# Side-chain recognition between a nanobody and ribosomal protein uL23

The target was the large ribosomal subunit protein uL23 from *Roseiflexus castenholzii*.

Target sequence: MNAHQIIIRPLITEKNTNLMRFNKYSFEVDRNATKQQIKRAIEEIFSVRVTAVHTMNVRGKLRRRGRQYGYTPDWKKAIVTLAEGDRIDLFEGA

Starting nanobody, numbered sequentially along its chain: QVQLVESGGGLVQAGGSLRLSCAASGFTFSNYYSHWYRQAPGKEREWVAAISSIRLNTHYADSVKGRFTISRDNAKNTVYLQMNSLKPEDTAVYYCNVFGFDSSGEKYNYWGQGTQVTVSA

Structure prediction before any mutation:
């Protein structure tokens, strides 16, 4: 599984954006990715050094789709901490 | 339409040097991460080097550290790989890659067609 498959999307919420002040970045990652795979993927893709990786499984949510309901799939969240002085530019022009 | 075109490959003796280029077109400049990958016959594609588009931070695979240098000319929208002290094990097709996220958070992942590098003993 290559780095491009491991990193699915950045998570841009008020809470996750506030963590960026502490050099912590949040991503949706492949459900099967290990902490070591996530660390290598982030370092490879974004040209940064990762000092810590925290992962959690996030349960899918009940969603209304017209007159019917279904669960979204469970997914994996990763919060990576970068070495001091390193950052990831997630916004255009940032 | 996005295009990445690699050039500069060829045949070189061990200890020699080559400079690869990757010219990008078909998208506006933004926060992209550029990479070089390589694939030897019968092997999986392996990562070689990365450069960020704005801060120009570089990162290298251990096997090429100190020998290869990635750089970028944003005015020409071109990424380079300077390869020095080449070894026969560097023989591969070299691919350039552009990765990033658009304004909606969707992943970009584009590849060039590759350029052959052959290092003879």
């Amino acid at each position: 599984m290559n780095a491009h498959q491991i990193i699915i999307r950045p998570l841009i919420t008020e809470k996750n954006t506030n963590l960026m002040r502490f050099n912590k970045y949040s991503f949706e990652v492949d459900r099967n990715a290990t902490k070591q795979q996530i660390k290598r993927a982030i370092e490879e893709i974004f040209s940064v050094r990762v000092t810590a990786v925290h992962t959690m499984n996030v349960r899918g949510k009940l969603r209304r789709r017209g007159r019917q309901y279904g669960y979204t799939p469970d997914w994996k969240k990763a919060i990576v901490t970068l070495a001091e002085g390193d950052r990831i530019d997630l916004f255009e022009g940032a | 339409q996005v295009q990445l075109v690699e050039s500069g490959g060829g045949l070189v003796q061990a200890g020699g040097s080559l400079r690869l280029s990757c010219a990008a077109s078909g998208f506006t400049f933004s926060n992209y991460y550029s990479h070089w990958y390589r694939q030897a016959p019968g092997k999986e594609r392996e990562w070689v080097a990365a450069i960020s588009s704005i801060r120009l931070n570089t990162h290298y695979a251990d096997s090429v550290k100190g020998r290869f240098t990635i750089s970028r000319d944003n005015a020409k929208n071109t990424v380079y790989l300077q390869m020095n002290s080449l070894k026969p094990e560097d023989t591969a097709v070299y691919y350039c890659n552009v990765f990033g996220f658009d304004s909606s958070g969707e992943k970009y992942n584009y590849w060039g067609q590759g350029t052959q590098v052959t290092v003879s003993a």

All structures and effects described here came from a structural model and remain plausible predictions, unverified by experiment.

## Trial 1: His59Arg

His59Arg, in the binder's CDR2, was predicted to be helpful relative to the starting design. Histidine had rested against target Glu43 and Ser47, whereas arginine lay along Ser47 and Val48. Elsewhere, binder Asn97 came to pack against target His4. The longer, more flexible side chain probably followed this target loop better. The variant became the reference, the best design so far and the basis for the next substitution.

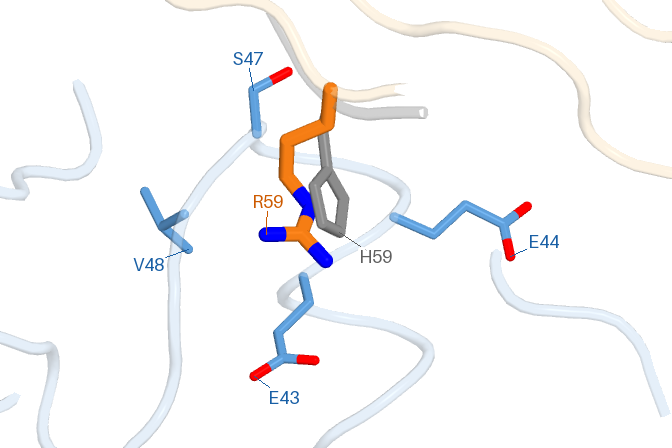
His59Arg near target Glu43, Glu44, Ser47 and Val48, with the old side chain gray, the new one orange and target residues blue. The close-ups each come from a single predicted structure, whose polar contacts are dashed; only those that persist from model to model count as bonds in the text.

## Trial 2: Asn31Pro

In CDR1, Asn31Pro was predicted to be harmless but brought no gain. Asparagine had packed against target Asp89 and Phe91 and hydrogen-bonded to their backbone, while proline made no stable contact. Meanwhile, binder Arg59 formed a salt bridge with target Glu43, and binder Arg55 no longer sat close to the like charge of target Arg87. These shifts may have offset the loss. The reference was unchanged.

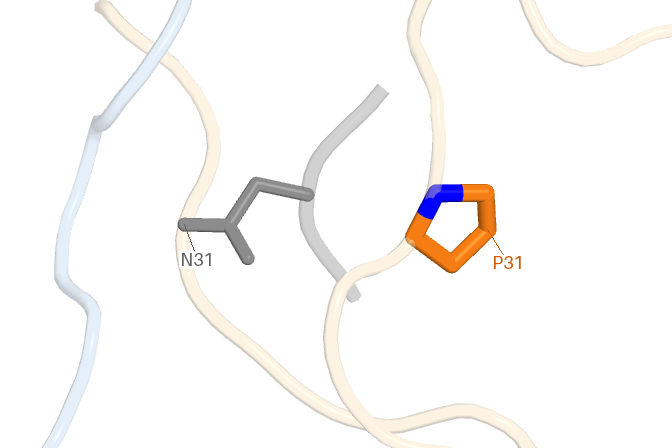
Asn31Pro, with the old binder superimposed on the new pose and no target residue near enough to be drawn.

## Trial 3: Ala50Ser

The model predicted Ala50Ser, in CDR2, to be helpful. Alanine had only grazed target Glu44 and Ser47, but serine donated a hydrogen bond to the backbone of Glu44. A hydroxyl adds little bulk, and here it apparently turned an underused position into a polar contact. The substitution joined Arg59 in the reference.

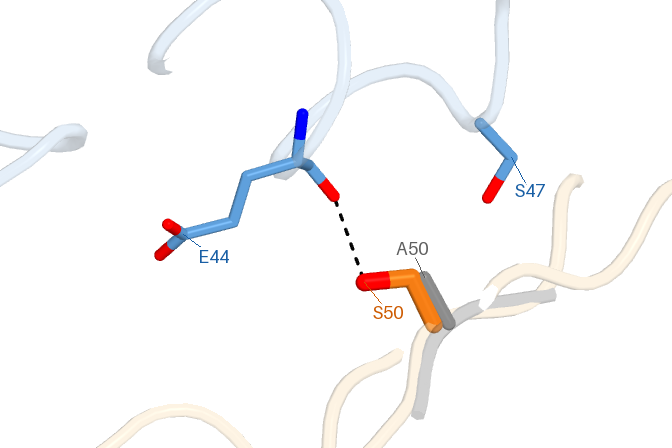
Ala50Ser beside target Glu44 and Ser47.

## Trial 4: Asn31Val

Asn31Val was predicted to be a helpful change to CDR1. In the model of the current reference, asparagine lay against target Asp89 and Glu92 without hydrogen bonding to either. Valine kept those neighbors and also packed against target Phe91. Its compact, nonpolar side chain probably suited the phenylalanine better than an amide did, supplying contact that proline had not. Val31 was carried forward.

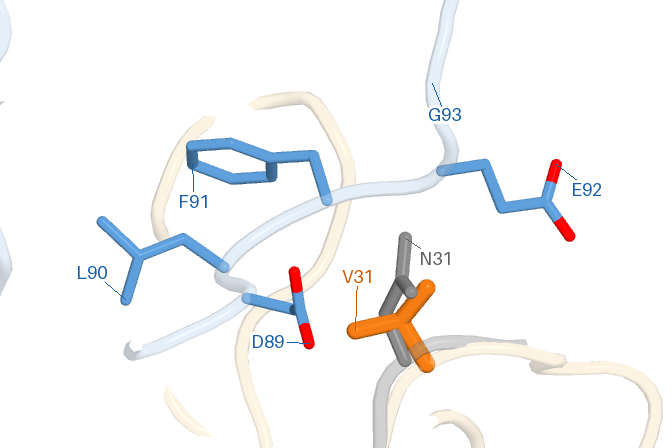
Asn31Val alongside target Asp89, Leu90, Phe91, Glu92 and Gly93.

## Trial 5: Tyr33Val

Tyr33Val, also in CDR1, was predicted to be very harmful. Tyrosine had packed against target Ile45 and Phe46 while its hydroxyl bonded to the backbone of Asp89. Valine still touched the hydrophobic pair but could not make that bond. Binder Phe99 also lost target Phe46, and binder Asn97 lost target His4, although binder His35 gained a hydrogen bond to the target's Glu44 backbone. Nonpolar character alone seemed insufficient without the ring's reach and polar tip, so Tyr33 stayed.

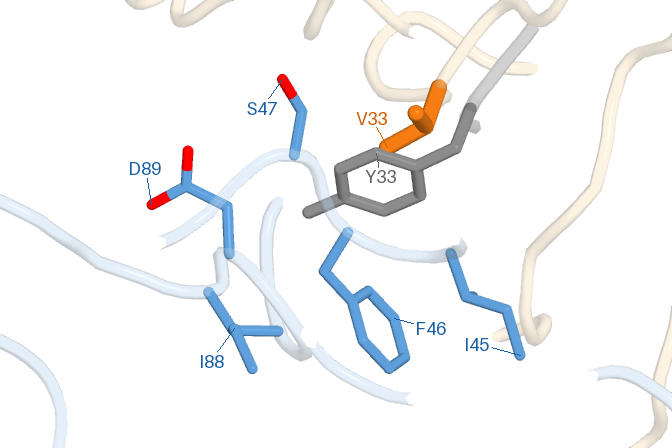
Tyr33Val among target Ile45, Phe46, Ser47, Ile88 and Asp89.

## Trial 6: His35Lys

A harmful effect was predicted for His35Lys in CDR1. Histidine had packed against target Ile45 and hydrogen-bonded to its backbone. Lysine touched target His4, Glu44 and Ile45, but bonded to His4 instead. The backbone of binder Thr58 and Arg59 gained hydrogen bonds to target Ser47, while binder Asn97 stopped packing against His4. The new contacts apparently did not make up for a compact ring bonded to the end of the target's helix. The reference kept histidine.

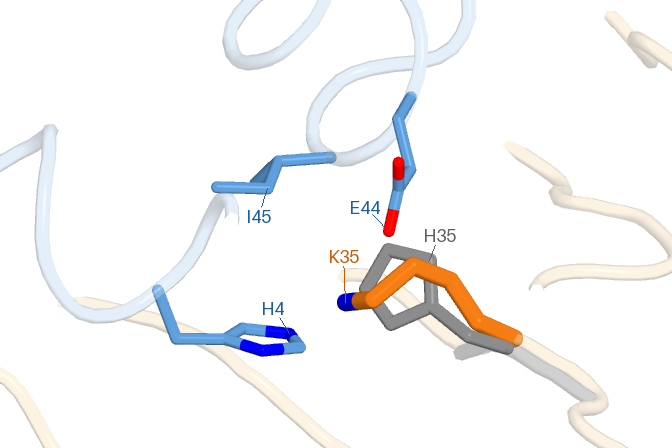
His35Lys next to target His4, Glu44 and Ile45.

## Trial 7: Arg59Lys

Arg59Lys, in CDR2, was predicted to be harmless, with no clear advantage. In the current reference, arginine packed against target Glu43, Ser47 and Val48 and formed a salt bridge with Glu43. Lysine preserved the packing without the bridge. That ion pair therefore seemed dispensable, and the earlier gain over histidine more likely reflected a long, basic side chain reaching Val48. Arginine was retained.

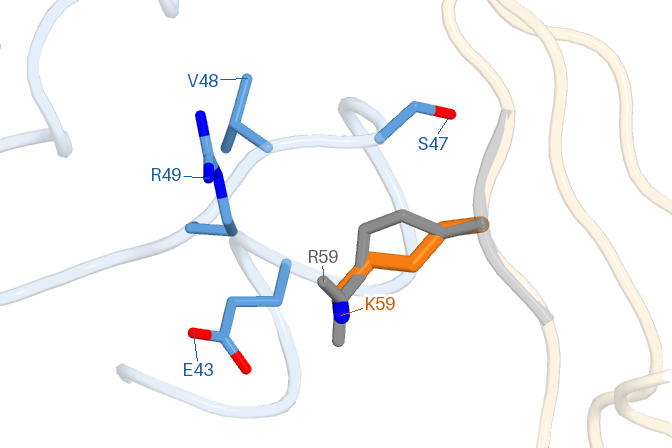
Arg59Lys with target Glu43, Ser47, Val48 and Arg49.

## Trial 8: Asn97Gln

Lengthening a CDR3 side chain through Asn97Gln was predicted to be severely harmful. Both amides packed against target His4 and hydrogen-bonded to it, so the contacts at this position did not explain the result. Around it, however, binder Tyr37, Asn109 and Trp111 all stopped packing against His4, although Tyr37 gained a hydrogen bond to it. The extra methylene may have displaced the histidine from a closely fitted pocket. The substitution was discarded.

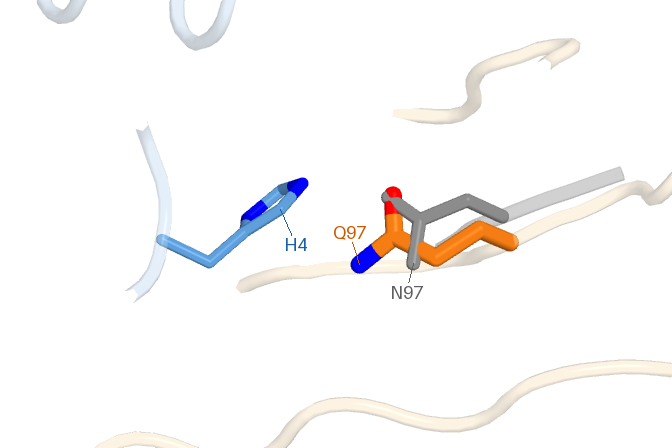
Asn97Gln facing target His4.

## Trial 9: Ser103Trp

Ser103Trp, in CDR3, came out as harmless in the prediction, performing about as well as the reference. Serine had barely reached target Phe91, and the much larger tryptophan did no more. An aromatic ring offers little unless the backbone directs it onto a partner, and this position apparently lay at the margin of the interface. Serine remained.

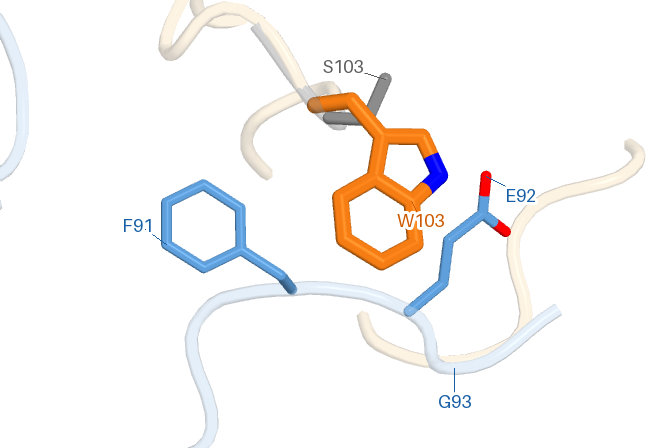
Ser103Trp near target Phe91, Glu92 and Gly93.

## Trial 10: Lys107His

The CDR3 substitution Lys107His was predicted to be strongly harmful. Lysine had hydrogen-bonded to the backbone of target His4 and Ile7, whereas histidine only brushed His4 and Ile8. Binder Phe101 gained contact with target Phe27, but binder Asn97 lost its packing against His4. An amino group on a long tether can serve neighboring carbonyl oxygens at once, which the shorter, rigid imidazole probably could not. Lys107 was kept.

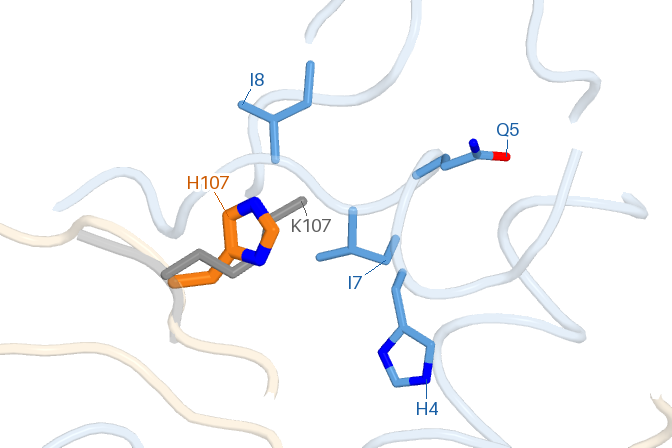
Lys107His beside target His4, Gln5, Ile7 and Ile8.

## Trial 11: Ser103Asp

Introducing a negative charge into CDR3 with Ser103Asp was predicted to be neutral. Like serine, aspartate made only glancing contact with target Phe91. Together with the tryptophan variant, this suggested an exposed position that was largely indifferent to size and charge. The reference stood.

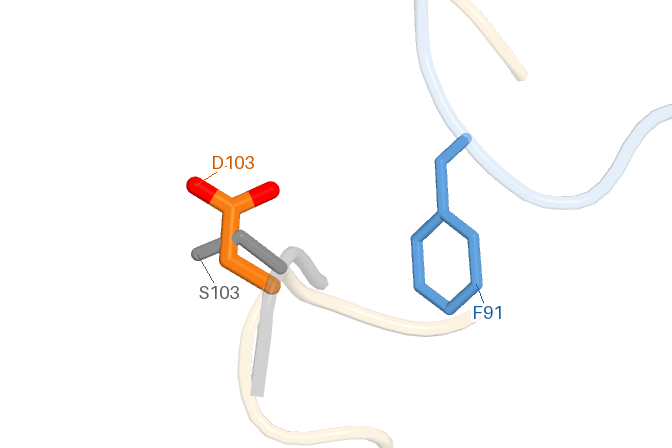
Ser103Asp near target Phe91.

## Trial 12: Tyr33Lys

For Tyr33Lys, in CDR1, the predicted effect was very harmful. Tyrosine had linked target Ile45 and Phe46 to the backbone of Asp89. With lysine, the model could not settle on a reliable arrangement, so no new contacts could be assigned. Lysine has length and a hydrogen-bond donor, but it lacks a broad ring and would bring a charge to a hydrophobic patch. With the valine result, this suggested that tyrosine's shape and hydroxyl worked together. Tyrosine again stayed.

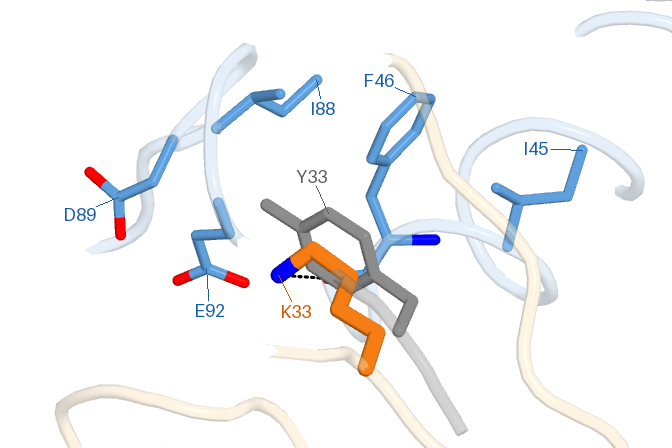
Tyr33Lys with target Ile45, Phe46, Ile88, Asp89 and Glu92.

## Trial 13: Phe99Gln

Phe99Gln, in CDR3, was predicted to be highly harmful. The phenyl ring had packed against target His4, Ile7, Ile45 and Phe46, spanning parts of the target that are distant in sequence. Glutamine touched only His4. Binder Asn97 also lost its hold on His4, and binder Tyr37 its packing against target Glu44. The polar amide probably left a hydrophobic hollow unfilled and loosened the neighboring contacts. It was not adopted.

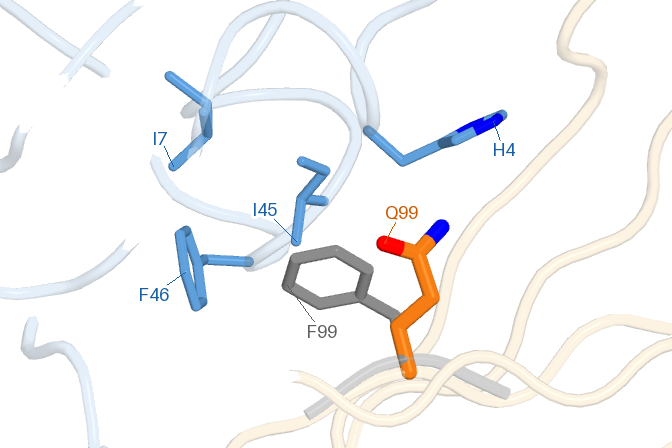
Phe99Gln amid target His4, Ile7, Ile45 and Phe46.

## Trial 14: Gly105Ala

The prediction for Gly105Ala, in CDR3, was harmless, without improvement. Glycine had skimmed target Arg9, Pro10 and Phe91, and alanine's methyl group settled against Pro10. The loop apparently accommodated a small side chain, but the added contact was perhaps too minor to matter. Glycine remained in the reference.

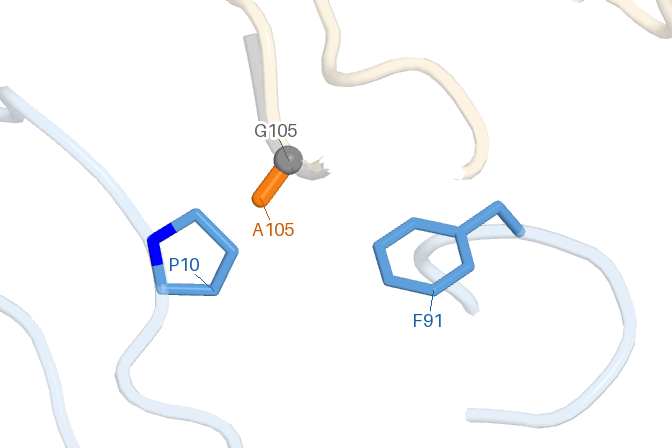
Gly105Ala close to target Pro10 and Phe91.

## Trial 15: Phe101Ile

Phe101Ile, also in CDR3, was predicted to be harmful. Phenylalanine had packed against target Arg9, Pro10, Phe46 and Leu90, of which isoleucine kept only Pro10. Binder His35, Arg59 and Lys107 gained hydrogen bonds involving the backbone at target Glu44, Ser47 and Ile8, respectively, but binder Tyr37 and Asn97 lost contacts with target His4. Although hydrophobic, the shorter, branched side chain seemed unable to cover the surface that the flat ring had spanned. Phe101 was retained.

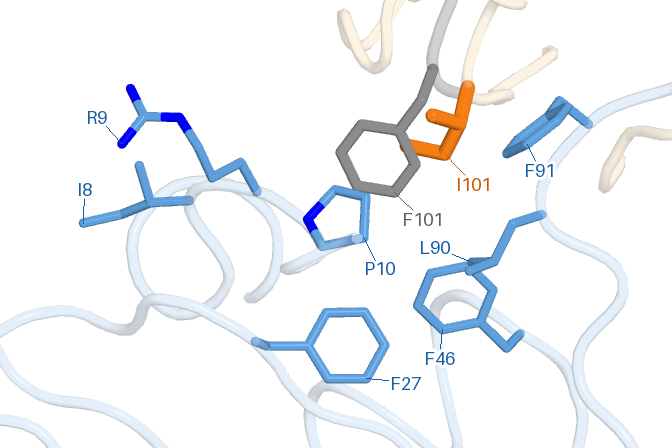
Phe101Ile among target Ile8, Arg9, Pro10, Phe27, Phe46, Leu90 and Phe91.

## Trial 16: Lys107Phe

Placing a phenyl ring in CDR3 through Lys107Phe was predicted to be very harmful. Phenylalanine packed along target Ile7, Ile8, Arg9 and Pro10, but gave up lysine's hydrogen bonds to the His4 and Ile7 backbone. Binder Phe101 lost target Arg9, and binder Asn97 stopped packing against target His4, while binder Tyr37 gained a hydrogen bond to His4. As with histidine, the missing backbone bonds were the likely cause, and broader packing did not compensate. Lysine stayed.

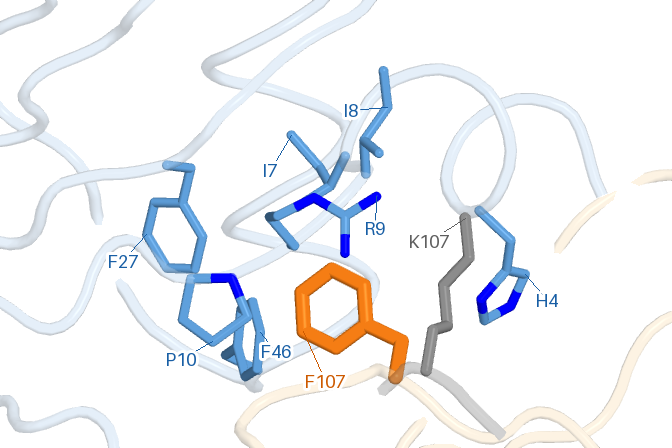
Lys107Phe with target His4, Ile7, Ile8, Arg9, Pro10, Phe27 and Phe46.

## Trial 17: Phe99Asn

A strongly harmful effect was predicted for Phe99Asn in CDR3. Like glutamine, asparagine kept contact with target His4 but lost Ile7, Ile45 and Phe46. Binder Val31 also lost target Phe91, while Tyr37 lost its packing and Asn97 its hydrogen bond at target His4. The similar results with both amides pointed to a need for a large nonpolar side chain here. The reference was unchanged.

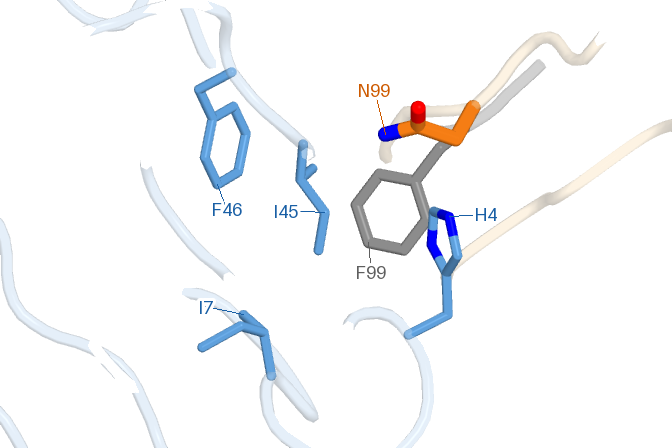
Phe99Asn amid target His4, Ile7, Ile45 and Phe46.

## The resulting design

The best design overall emerged from trial 4 and combined His59Arg, Ala50Ser and Asn31Val. It was predicted to be far better than the starting nanobody, and its interface was modelled with confidence.

Final sequence: QVQLVESGGGLVQAGGSLRLSCAASGFTFSVYYSHWYRQAPGKEREWVASISSIRLNTRYADSVKGRFTISRDNAKNTVYLQMNSLKPEDTAVYYCNVFGFDSSGEKYNYWGQGTQVTVSA

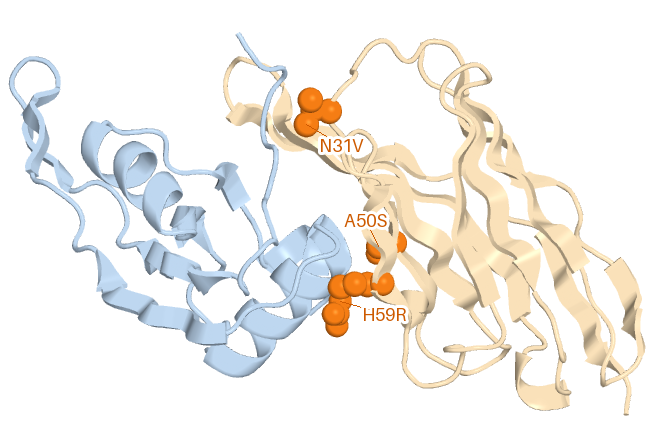
The whole final complex, with the target pale blue, the binder pale orange and the side chains that differ from the start as orange spheres.

## What the target wants from a binder

The predictions favored aromatic side chains over the target's hydrophobic surface. Binder Phe99 covered target Ile7, Ile45 and Phe46, binder Phe101 extended across Pro10 and Leu90, and binder Tyr33 joined packing on Ile45 and Phe46 to a hydrogen bond with the Asp89 backbone. Target His4 was best served by the short amide of binder Asn97, with Tyr37, Asn109 and Trp111 packed around it.

They also favored well-placed donors for the target's backbone: binder Lys107 for His4 and Ile7, His35 for Ile45, and Ser50 for Glu44. At the edges, valine suited binder position 31 beside target Phe91, and arginine or lysine suited position 59 along target Ser47 and Val48. Binder positions 103 and 105 tolerated the substitutions tried but gained nothing from them.

The changes to avoid, according to the predictions, were replacing the aromatic rings with smaller or polar side chains, lengthening Asn97, and trading the backbone hydrogen bonds of His35 or Lys107 for contacts elsewhere.